User: The target is 3-hydroxyacyl-[acyl-carrier-protein] dehydratase from Carboxydocella.

Target sequence: MYPLPHRPPFILLDQWEIVEPGYKARGHKLITACEGWRYWSGPLLWEALGQLAALALGQATMLTGIDTAILHRPLLAGEQLHLEAEIIAFKRGFGKRQGRAWVEGELVGELQGSFVSLERGTKA

Starting minibinder: SPPRPVVNAKFVGLDGEVERVTADRSNIDALLEEMFNEEYTEIILNVSPSGSSDALSEEERERYFRFIRDFVERLRSRAARYLRRGRQ

Predicted starting complex, target first:
């Protein structure tokens, strides 16, 4: 299996809160120039939402499908992202999740997808 | 012939010009490069199996999962390089 480009994944969240364990988390991220010289691209936002969704679930996950992933406008240095991730369904290691991001109340990004848990019950 | 997994993307440029790209494994790296292009103000992606997922055979589902996994891995790798460049 091809390994990821680095052992620990980079973390794109400044802070987060588990609102409802297994189901919902909120987070935020201040976009700085040192992380994206002119703007944060859509893929970075969607990765941040994915990290938040895994925190909401409490398990490592991998996307198995993307129904939609949208960046509604460029995200600029100095903007504070407010993020929300929800687990819509989760059964037998597979699920659906959604994420949303706002800047000052404006919806700026979305991710809806399916996923698989990379963790199973603790029998080993 | 069975459907093949693809990424569908819509880019909106700074001048409002819309470009639509469909990528499979043969051109996915070009799509990824474009997604980090600062000339676009809006990106919308959809990654789906062709046709209904309920109709996919196990082999087709496996092909789809491999495709999305490879896509996500490449996306994360490029994002990591982008972030490191921005810090230098």
């Amino acid at each position: 299996m091809y390994p990821l480009p680095h052992r620990p994944p980079f973390i794109l969240l400044d802070q987060w809160e588990i609102v409802e364990p297994g189901y919902k988390a909120r987070g935020h991220k201040l976009i700085t120039a040192c992380e994206g010289w002119r703007y944060w691209s859509g893929p970075l936002l969607w990765e941040a939402l994915g990290q938040l969704a895994a925190l909401a679930l409490g398990q490592a996950t991998m996307l198995t499908g993307i129904d939609t992933a949208i960046l509604h406008r460029p995200l600029l240095a100095g903007e504070q992202l407010h993020l929300e991730a929800e687990i819509i369904a989760f059964k037998r290691g597979f699920g659906k999740r959604q994420g949303r991001a706002w800047v000052e109340g404006e919806l700026v990004g979305e991710l809806q997808g399916s996923f698989v848990s990379l963790e199973r019950g603790t029998k080993a | 012939s069975p459907p093949r997994p693809v990424v569908n993307a819509k880019f909106v440029g700074l001048d409002g010009e819309v470009e639509r790209v469909t990528a499979d494994r043969s051109n996915i790296d070009a799509l990824l490069e474009e997604m980090f292009n600062e000339e676009y103000t809006e990106i919308i992606l959809n990654v789906s199996p062709s046709g209904s997922s309920d109709a996919l055979s196990e082999e087709e589902r496996e092909r789809y999962f491999r495709f999305i996994r490879d896509f996500v891995e490449r996306l994360r790798s490029r994002a990591a390089r982008y972030l490191r460049r921005g810090r230098q």

Every structure and effect on binding discussed here comes from computation, not experiment.

The first step is I43M/L45M/L83E. Binder strand residues I43 and L45 pack on target W46 and form backbone hydrogen bonds with target L71 and A69, respectively. Binder L83 touches target F10 and E35. Is the variant a weaker or stronger partner?

Model: Far weaker, the prediction says, so the starting design remains the current lead. No reliable pose emerges. Flexible methionines may support the strand pairing poorly, and glutamate could be repelled by target E35, but these effects cannot be separated.

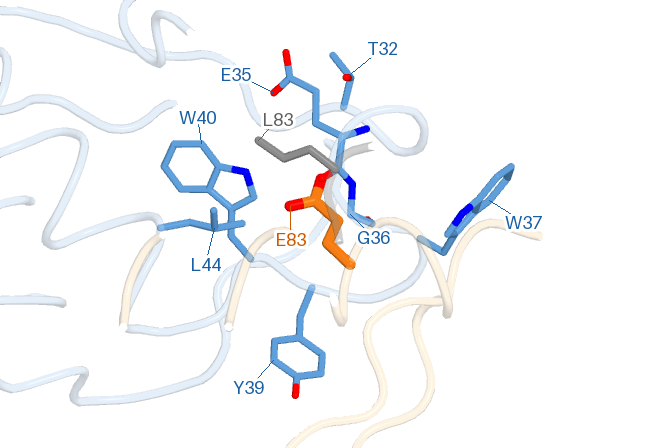
L83E overlaid on the earlier pose near target F10, E35 and L44, with the old side chain gray, the new one orange and target residues blue. Here and below, any dashes link polar atoms that lie close in one sampled model; the text follows the consensus of the predictions, so the two can differ.

User: Next is M35W/E38Y/E42W. Binder M35 rests on target P43 and W46, binder E38's backbone hydrogen-bonds to target Y39, and binder E42 grazes target I70, L71 and H72. True or false: the variant and the current lead bind about equally?

Model: False; the variant is predicted to bind worse and is dropped. Its placement is uncertain, so I can only guess that the bulky aromatics crowd the interface.

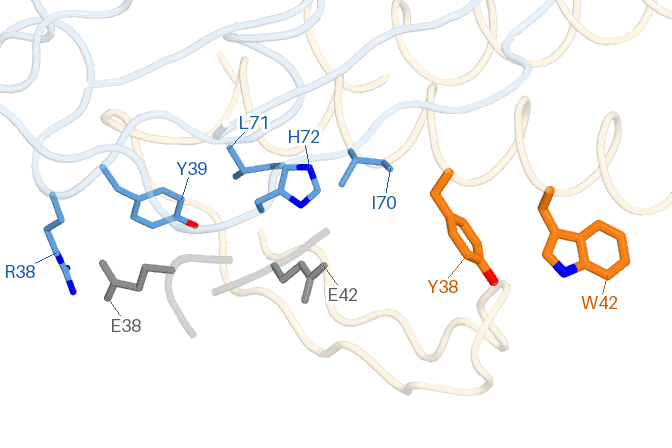
E42W and E38Y overlaid on the earlier pose near target Y39, I70 and H72.

User: In the binder's second helix, R69 touches target M62, R76 forms a salt bridge with target E47, and A79 barely reaches target F10 and L44. What is the net effect of R69Q/R76H/A79M?

Model: A predicted gain, making this the current lead. Q69 keeps the M62 contact and hydrogen-bonds to target L63's backbone. H76 hydrogen-bonds to E47 and touches target P9, while M79 reaches target P43, L44 and E47. Methionine plausibly fills space that alanine leaves empty, though the credit belongs to the group.

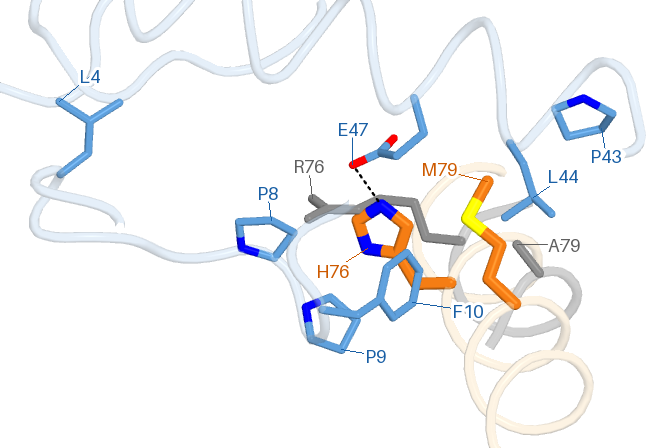
R76H and A79M near target P9, P43, L44 and E47.

User: Binder E39 pairs with target R38 and touches Y39. Binder M79 covers target P43, L44 and E47, and binder Y82 packs on target W37 and L44 while hydrogen-bonding to Y39's backbone. Which way does E39K/M79Q/Y82F move binding?

Model: Downward in the prediction, so it is set aside. K39 has no lasting contact, although binder E38 picks up the salt bridge. Q79 hydrogen-bonds to P43's backbone, and F82 still packs but lacks the hydrogen-bonding hydroxyl. That loss, the charge reversal or the more polar residue at 79 could each contribute.

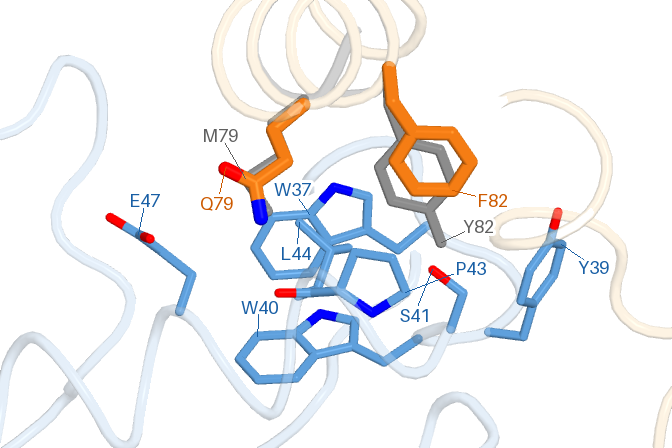
M79Q and Y82F near target W37, Y39, P43 and L44.

User: Binder L75 sits against target P43. Does L75F make a weaker or stronger partner?

Model: Weaker, it is predicted, and leucine stays. F75 touches both P43 and target E47, but binder Y82 loses its hydrogen bond, and packing on target Y39 and L63 changes. The larger ring may nudge its neighbors out of position.

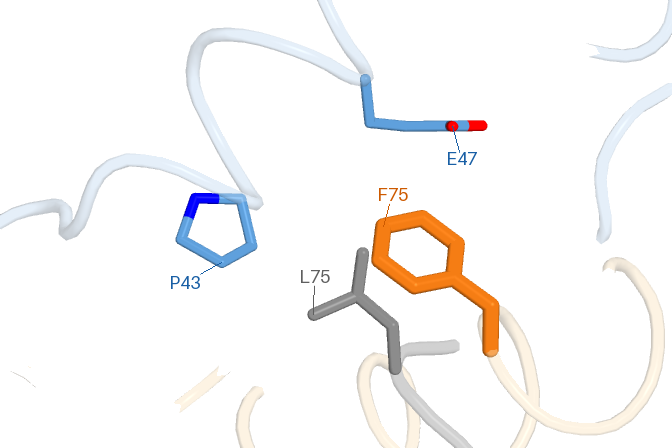
L75F beside target P43 and E47.

User: Now E42K/H76M/Q88R. Binder E42 skims target I70 through H72, binder H76 touches target P9 and hydrogen-bonds to E47, and binder Q88 has no steady partner. Is it true that binding stays about equal?

Model: False; predicted binding is far worse, and the variant is discarded. There is no trustworthy pose to inspect. Methionine cannot replace histidine's hydrogen bond to E47, which may matter, but the charge changes are also candidates.

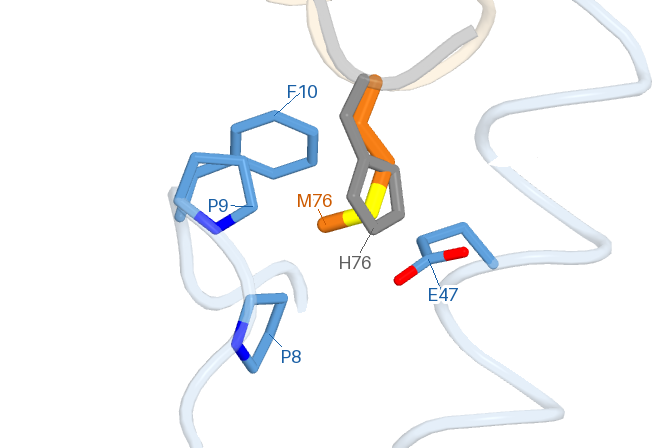
H76M overlaid on the earlier pose near target P9, F10 and E47.

User: M35, in the binder's first helix, packs on target P43. What is the net effect of M35L?

Model: A computed gain, and this becomes the current lead. L35 still rests on P43. Binder E42 now packs on target H72, while binder E39 stops packing on target Y39. The contacts explain little, but the less flexible leucine may fit more snugly against the proline ring.

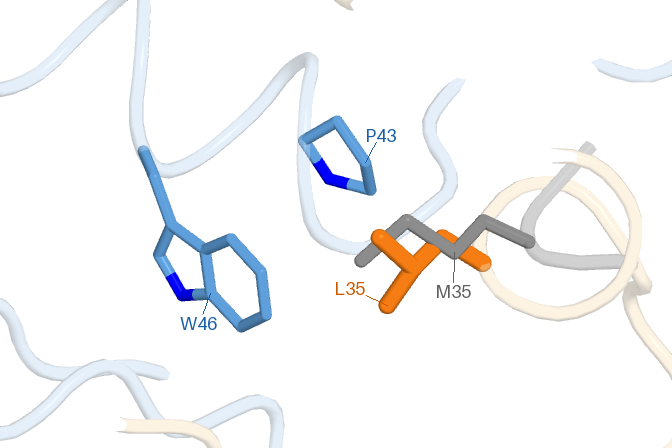
M35L beside target P43 and W46.

User: Binder P5 and V12 make no lasting target contact, while binder L83 packs on target F10 and L44. In which direction does P5V/V12T/L83R take binding?

Model: Downward, by the prediction, so the current lead holds. V5 and T12 stay off the target, and R83 keeps only F10. Binder N46 gains a hydrogen bond to target T68, but binder Q69 loses its bond to target L63, and packing on target W46 and E47 thins. Such scattered changes do not identify the responsible substitution.

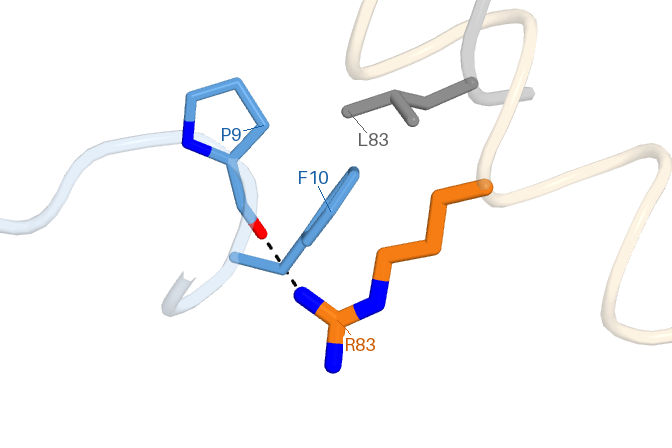
L83R near target P9 and F10, with the old binder overlaid on the new pose.

User: Take L83R alone, again replacing the leucine on target F10 and L44. Weaker or stronger?

Model: Apparently neither, as modelled, and L83 is retained. R83 packs on target F10, G36 and W37 and hydrogen-bonds to E35's backbone, perhaps compensating for the lost L44 contact. The previous loss therefore probably involves P5V or V12T, possibly through the binder's own fold.

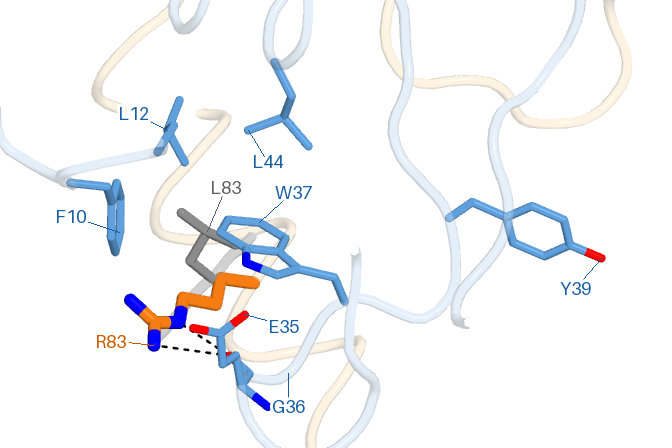
L83R among target F10, E35, G36 and W37.

User: Next, Y64H/V72N/Y82K. Binder Y64 brushes target T64 through I66, binder V72 packs on target L63, and binder Y82 engages target L44 and Y39's backbone. True or false: binding is about equal?

Model: False; the variant is expected to bind worse and is not kept. H64 has no steady contact, N72 trades its packing for M62 contact and a hydrogen bond to L63's backbone, and K82 lies on target W37. Polar replacements probably cover these nonpolar surfaces less well.

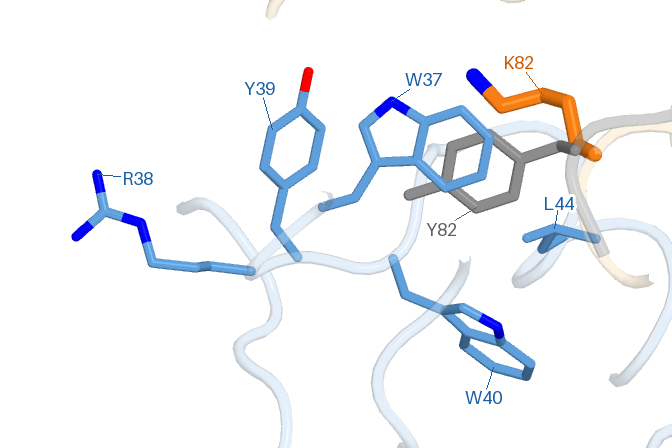
Y82K near target W37, Y39 and L44.

User: Binder F36 touches target P43, binder E42 touches target H72, and binder Y82 holds target L44 and Y39. What is the net effect of F36M/E42D/Y82I?

Model: A large predicted loss, leaving the current lead in place. M36 preserves the P43 contact, but the shorter D42 hardly reaches H72. I82 packs on target W37 instead of its former partners, and binder L83 also loses L44. Uncovering that leucine may be part of the cost.

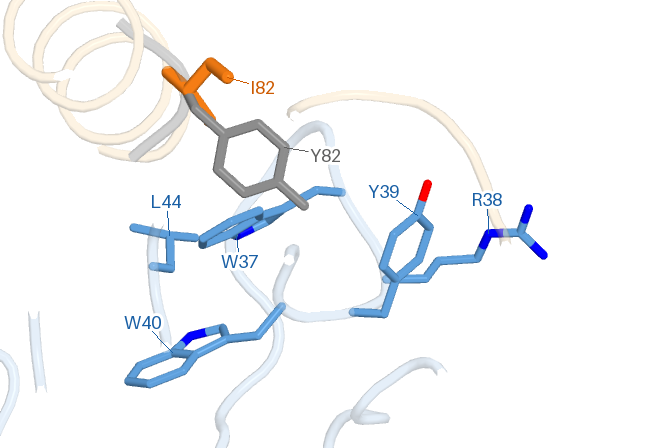
Y82I near target W37, Y39 and L44.

User: Binder I68 lies on target T64 and G65, binder A80 grazes target F10, and binder Y82 meets target L44 and Y39. Which way does binding go with I68H/A80Y/Y82Q?

Model: Sharply downward in the calculation, so none is adopted. Y80 packs on F10 and hydrogen-bonds to target E47, but H68 and Q82 make only glancing contact. Binder F71 loses target I66, binder M79 loses F10, and binder Q69 loses its hydrogen bond. The erosion of packing seems to outweigh the additions.

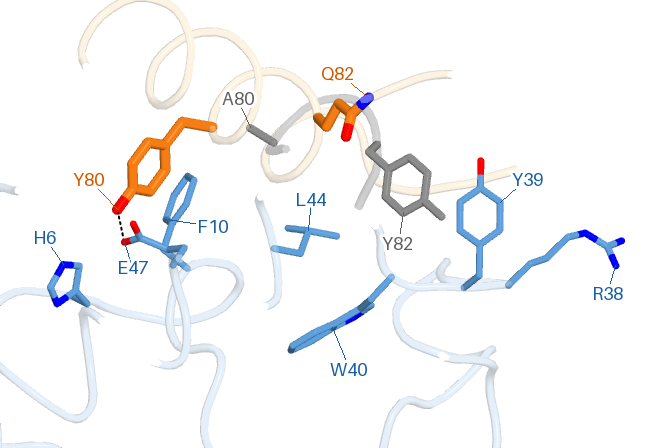
Y82Q and A80Y near target F10, Y39, L44 and E47.

User: Binder Q69 touches target M62 and hydrogen-bonds to L63's backbone, binder H76 bonds to target E47, and binder L83 covers target F10 and L44. Is Q69M/H76N/L83S a weaker or stronger partner?

Model: Much weaker, the model suggests, and it goes no further. M69 keeps M62 without the hydrogen bond, N76 scarcely reaches E47, and S83 only brushes target W37. Anchors weaken all along the helix, with asparagine and serine probably too short for their sites.

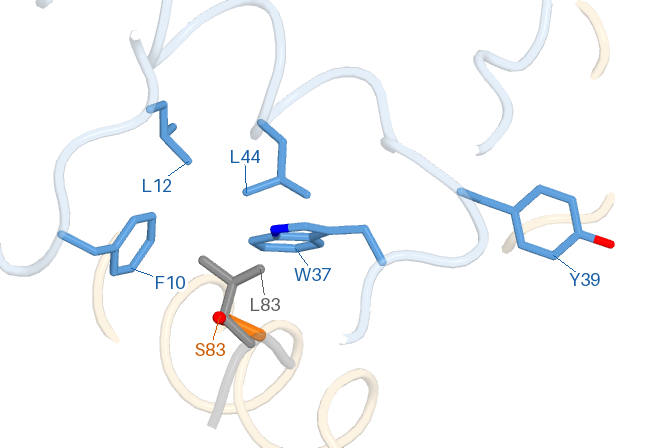
L83S near target F10, W37 and L44.

User: Now F36M/Y64S/R85S. Binder F36 packs on target P43, while binder Y64 lightly touches target T64 through I66 and binder R85 skims target W37. True or false: binding is about equal?

Model: True, as predicted, so the current lead stands. M36 keeps P43, and neither serine makes steady contact. Methionine seems an adequate substitute here, which points toward E42D or Y82I in the earlier F36M variant. Binder Y82 also loses its hydrogen bond and L44 packing without evident cost, so those contacts are not always decisive.

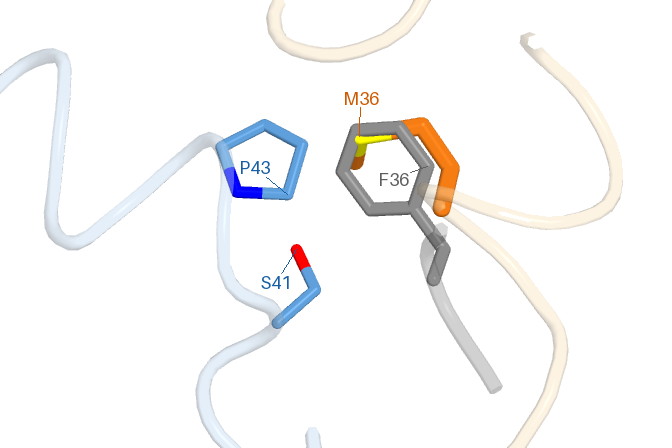
F36M beside target S41 and P43.

User: Binder loop residue T41 shares a backbone hydrogen bond with target R73, binder E62 has no regular partner, and binder I68 packs on target T64 and G65. What is the net effect of T41P/E62A/I68V?

Model: A predicted gain, and the variant becomes the current lead. P41 keeps the backbone bond, A62 stays off the target, V68 keeps isoleucine's partners, and binder E39 regains packing on target Y39. So little change does not explain the gain. Proline may stiffen the loop before the strand, or valine may fit better, but neither is isolated.

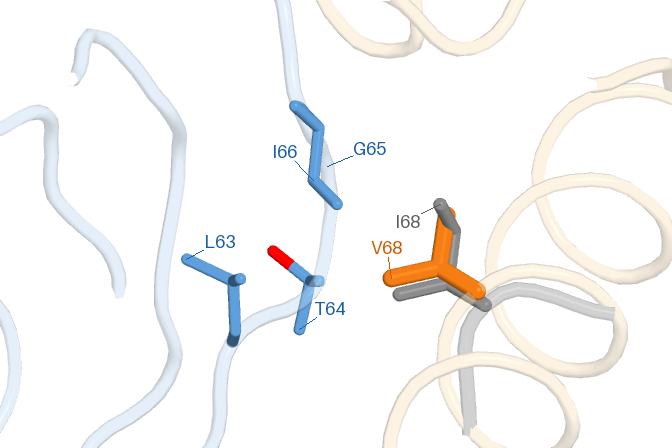
I68V near target L63, T64, G65 and I66.

User: Binder Y64 now packs on target G65. In which direction does Y64F move binding?

Model: Steeply downward in the prediction, so tyrosine stays. F64 has no steady contact, binder L45 and F71 lose packing on target A69 and I66, and binder Y82 loses its hydrogen bond. The size of the drop is puzzling, since Y64 shows no hydrogen bond to the target. Serine was tolerated in an earlier combination, so a polar group may help here, or the effect may depend on the surrounding sequence.

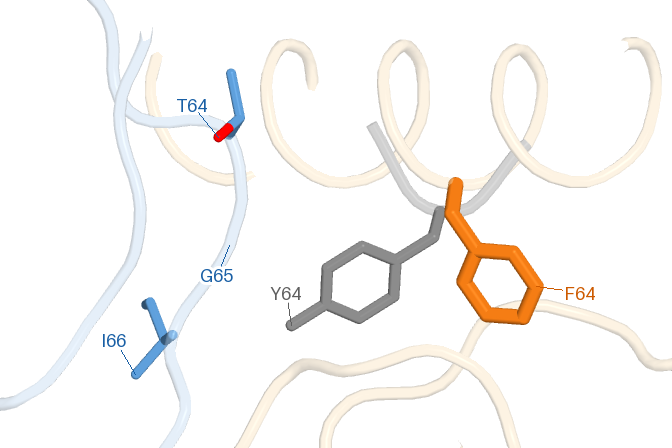
Y64F near target T64, G65 and I66.

User: Binder E42 touches target H72, binder S50 hydrogen-bonds to target D67, and binder F65 packs on target T64. Is E42I/S50V/F65Q weaker or stronger?

Model: Apparently neither, by the computation, and the current lead is unchanged. I42 and V50 make only faint contact, while Q65 still packs on T64. New packing of binder P41 on target P74 and binder V68 on target L63 may offset the losses.

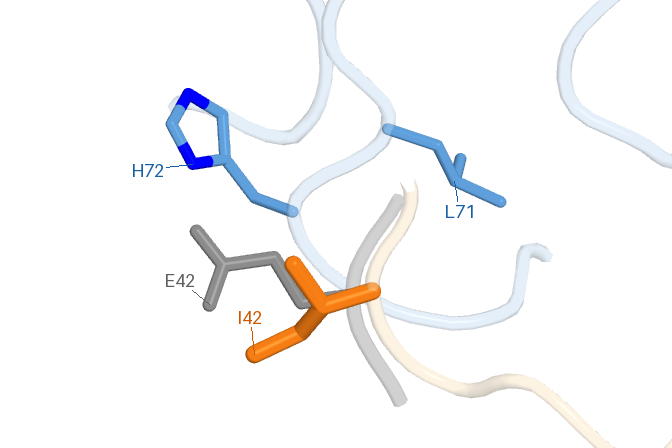
E42I beside target L71 and H72.

User: Binder E59, in the second helix, has no steady target contact. True or false: E59A binds about as well as the current lead?

Model: False; it is predicted to bind far worse, so E59 stays. A59 makes no contact either, yet the pose shifts, and binder P41 and Y82 lose their hydrogen bonds to target R73 and Y39. Direct contacts cannot explain why; the glutamate might influence the binder's shape or charge balance.

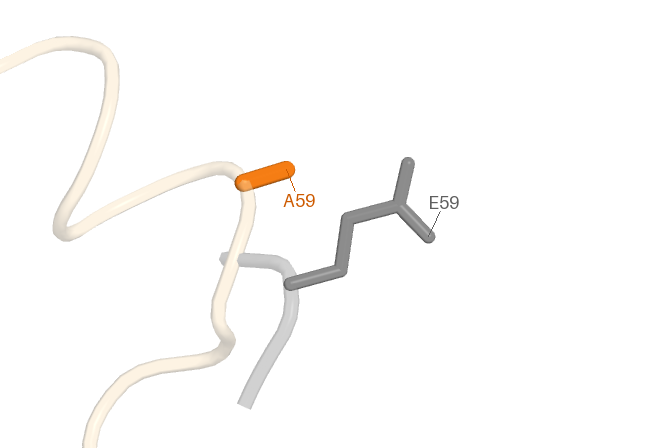
E59A with the old binder overlaid on the new pose and no target residue close enough to draw.

User: Which design is best overall, and what does this target want?

Model: The best carries M35L/T41P/E62A/I68V/R69Q/R76H/A79M. It is predicted to bind far better than the start, with a confidently modelled interface.

Final sequence: SPPRPVVNAKFVGLDGEVERVTADRSNIDALLEELFNEEYPEIILNVSPSGSSDALSEEERARYFRFVQDFVERLHSRMARYLRRGRQ

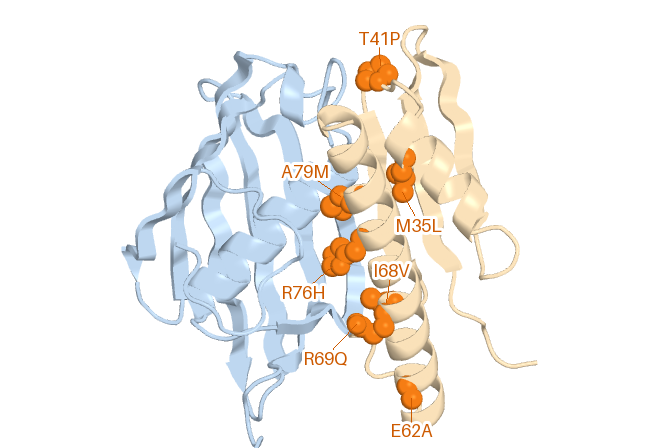
The final complex, with the target pale blue, the binder pale orange and side chains that differ from the start as orange spheres.

The predictions favor a binder strand whose I43, L45 and V47 pair backbone to backbone with target L71, A69 and I66, with branched nonpolar side chains packing alongside. Around target P43, L44 and F10, they favor moderately sized hydrophobic residues: leucine at binder 35 and 75, methionine at 79, and leucine at 83, where arginine also serves. Binder valines 68 and 72 cover target L63 through G65.

The favored polar anchors are binder Q69 at target L63's backbone, H76 at target E47, and Y82 among target W37, Y39 and L44. Every variant replacing H76 or Y82 is predicted to bind worse, although other substitutions always accompany those changes.

The predictions argue against phenylalanine at binder 64 or 75, against alanine at 59 despite its lack of contact, and, more tentatively, against crowding positions 35, 38 and 42 with aromatics or shortening the second helix's anchoring side chains.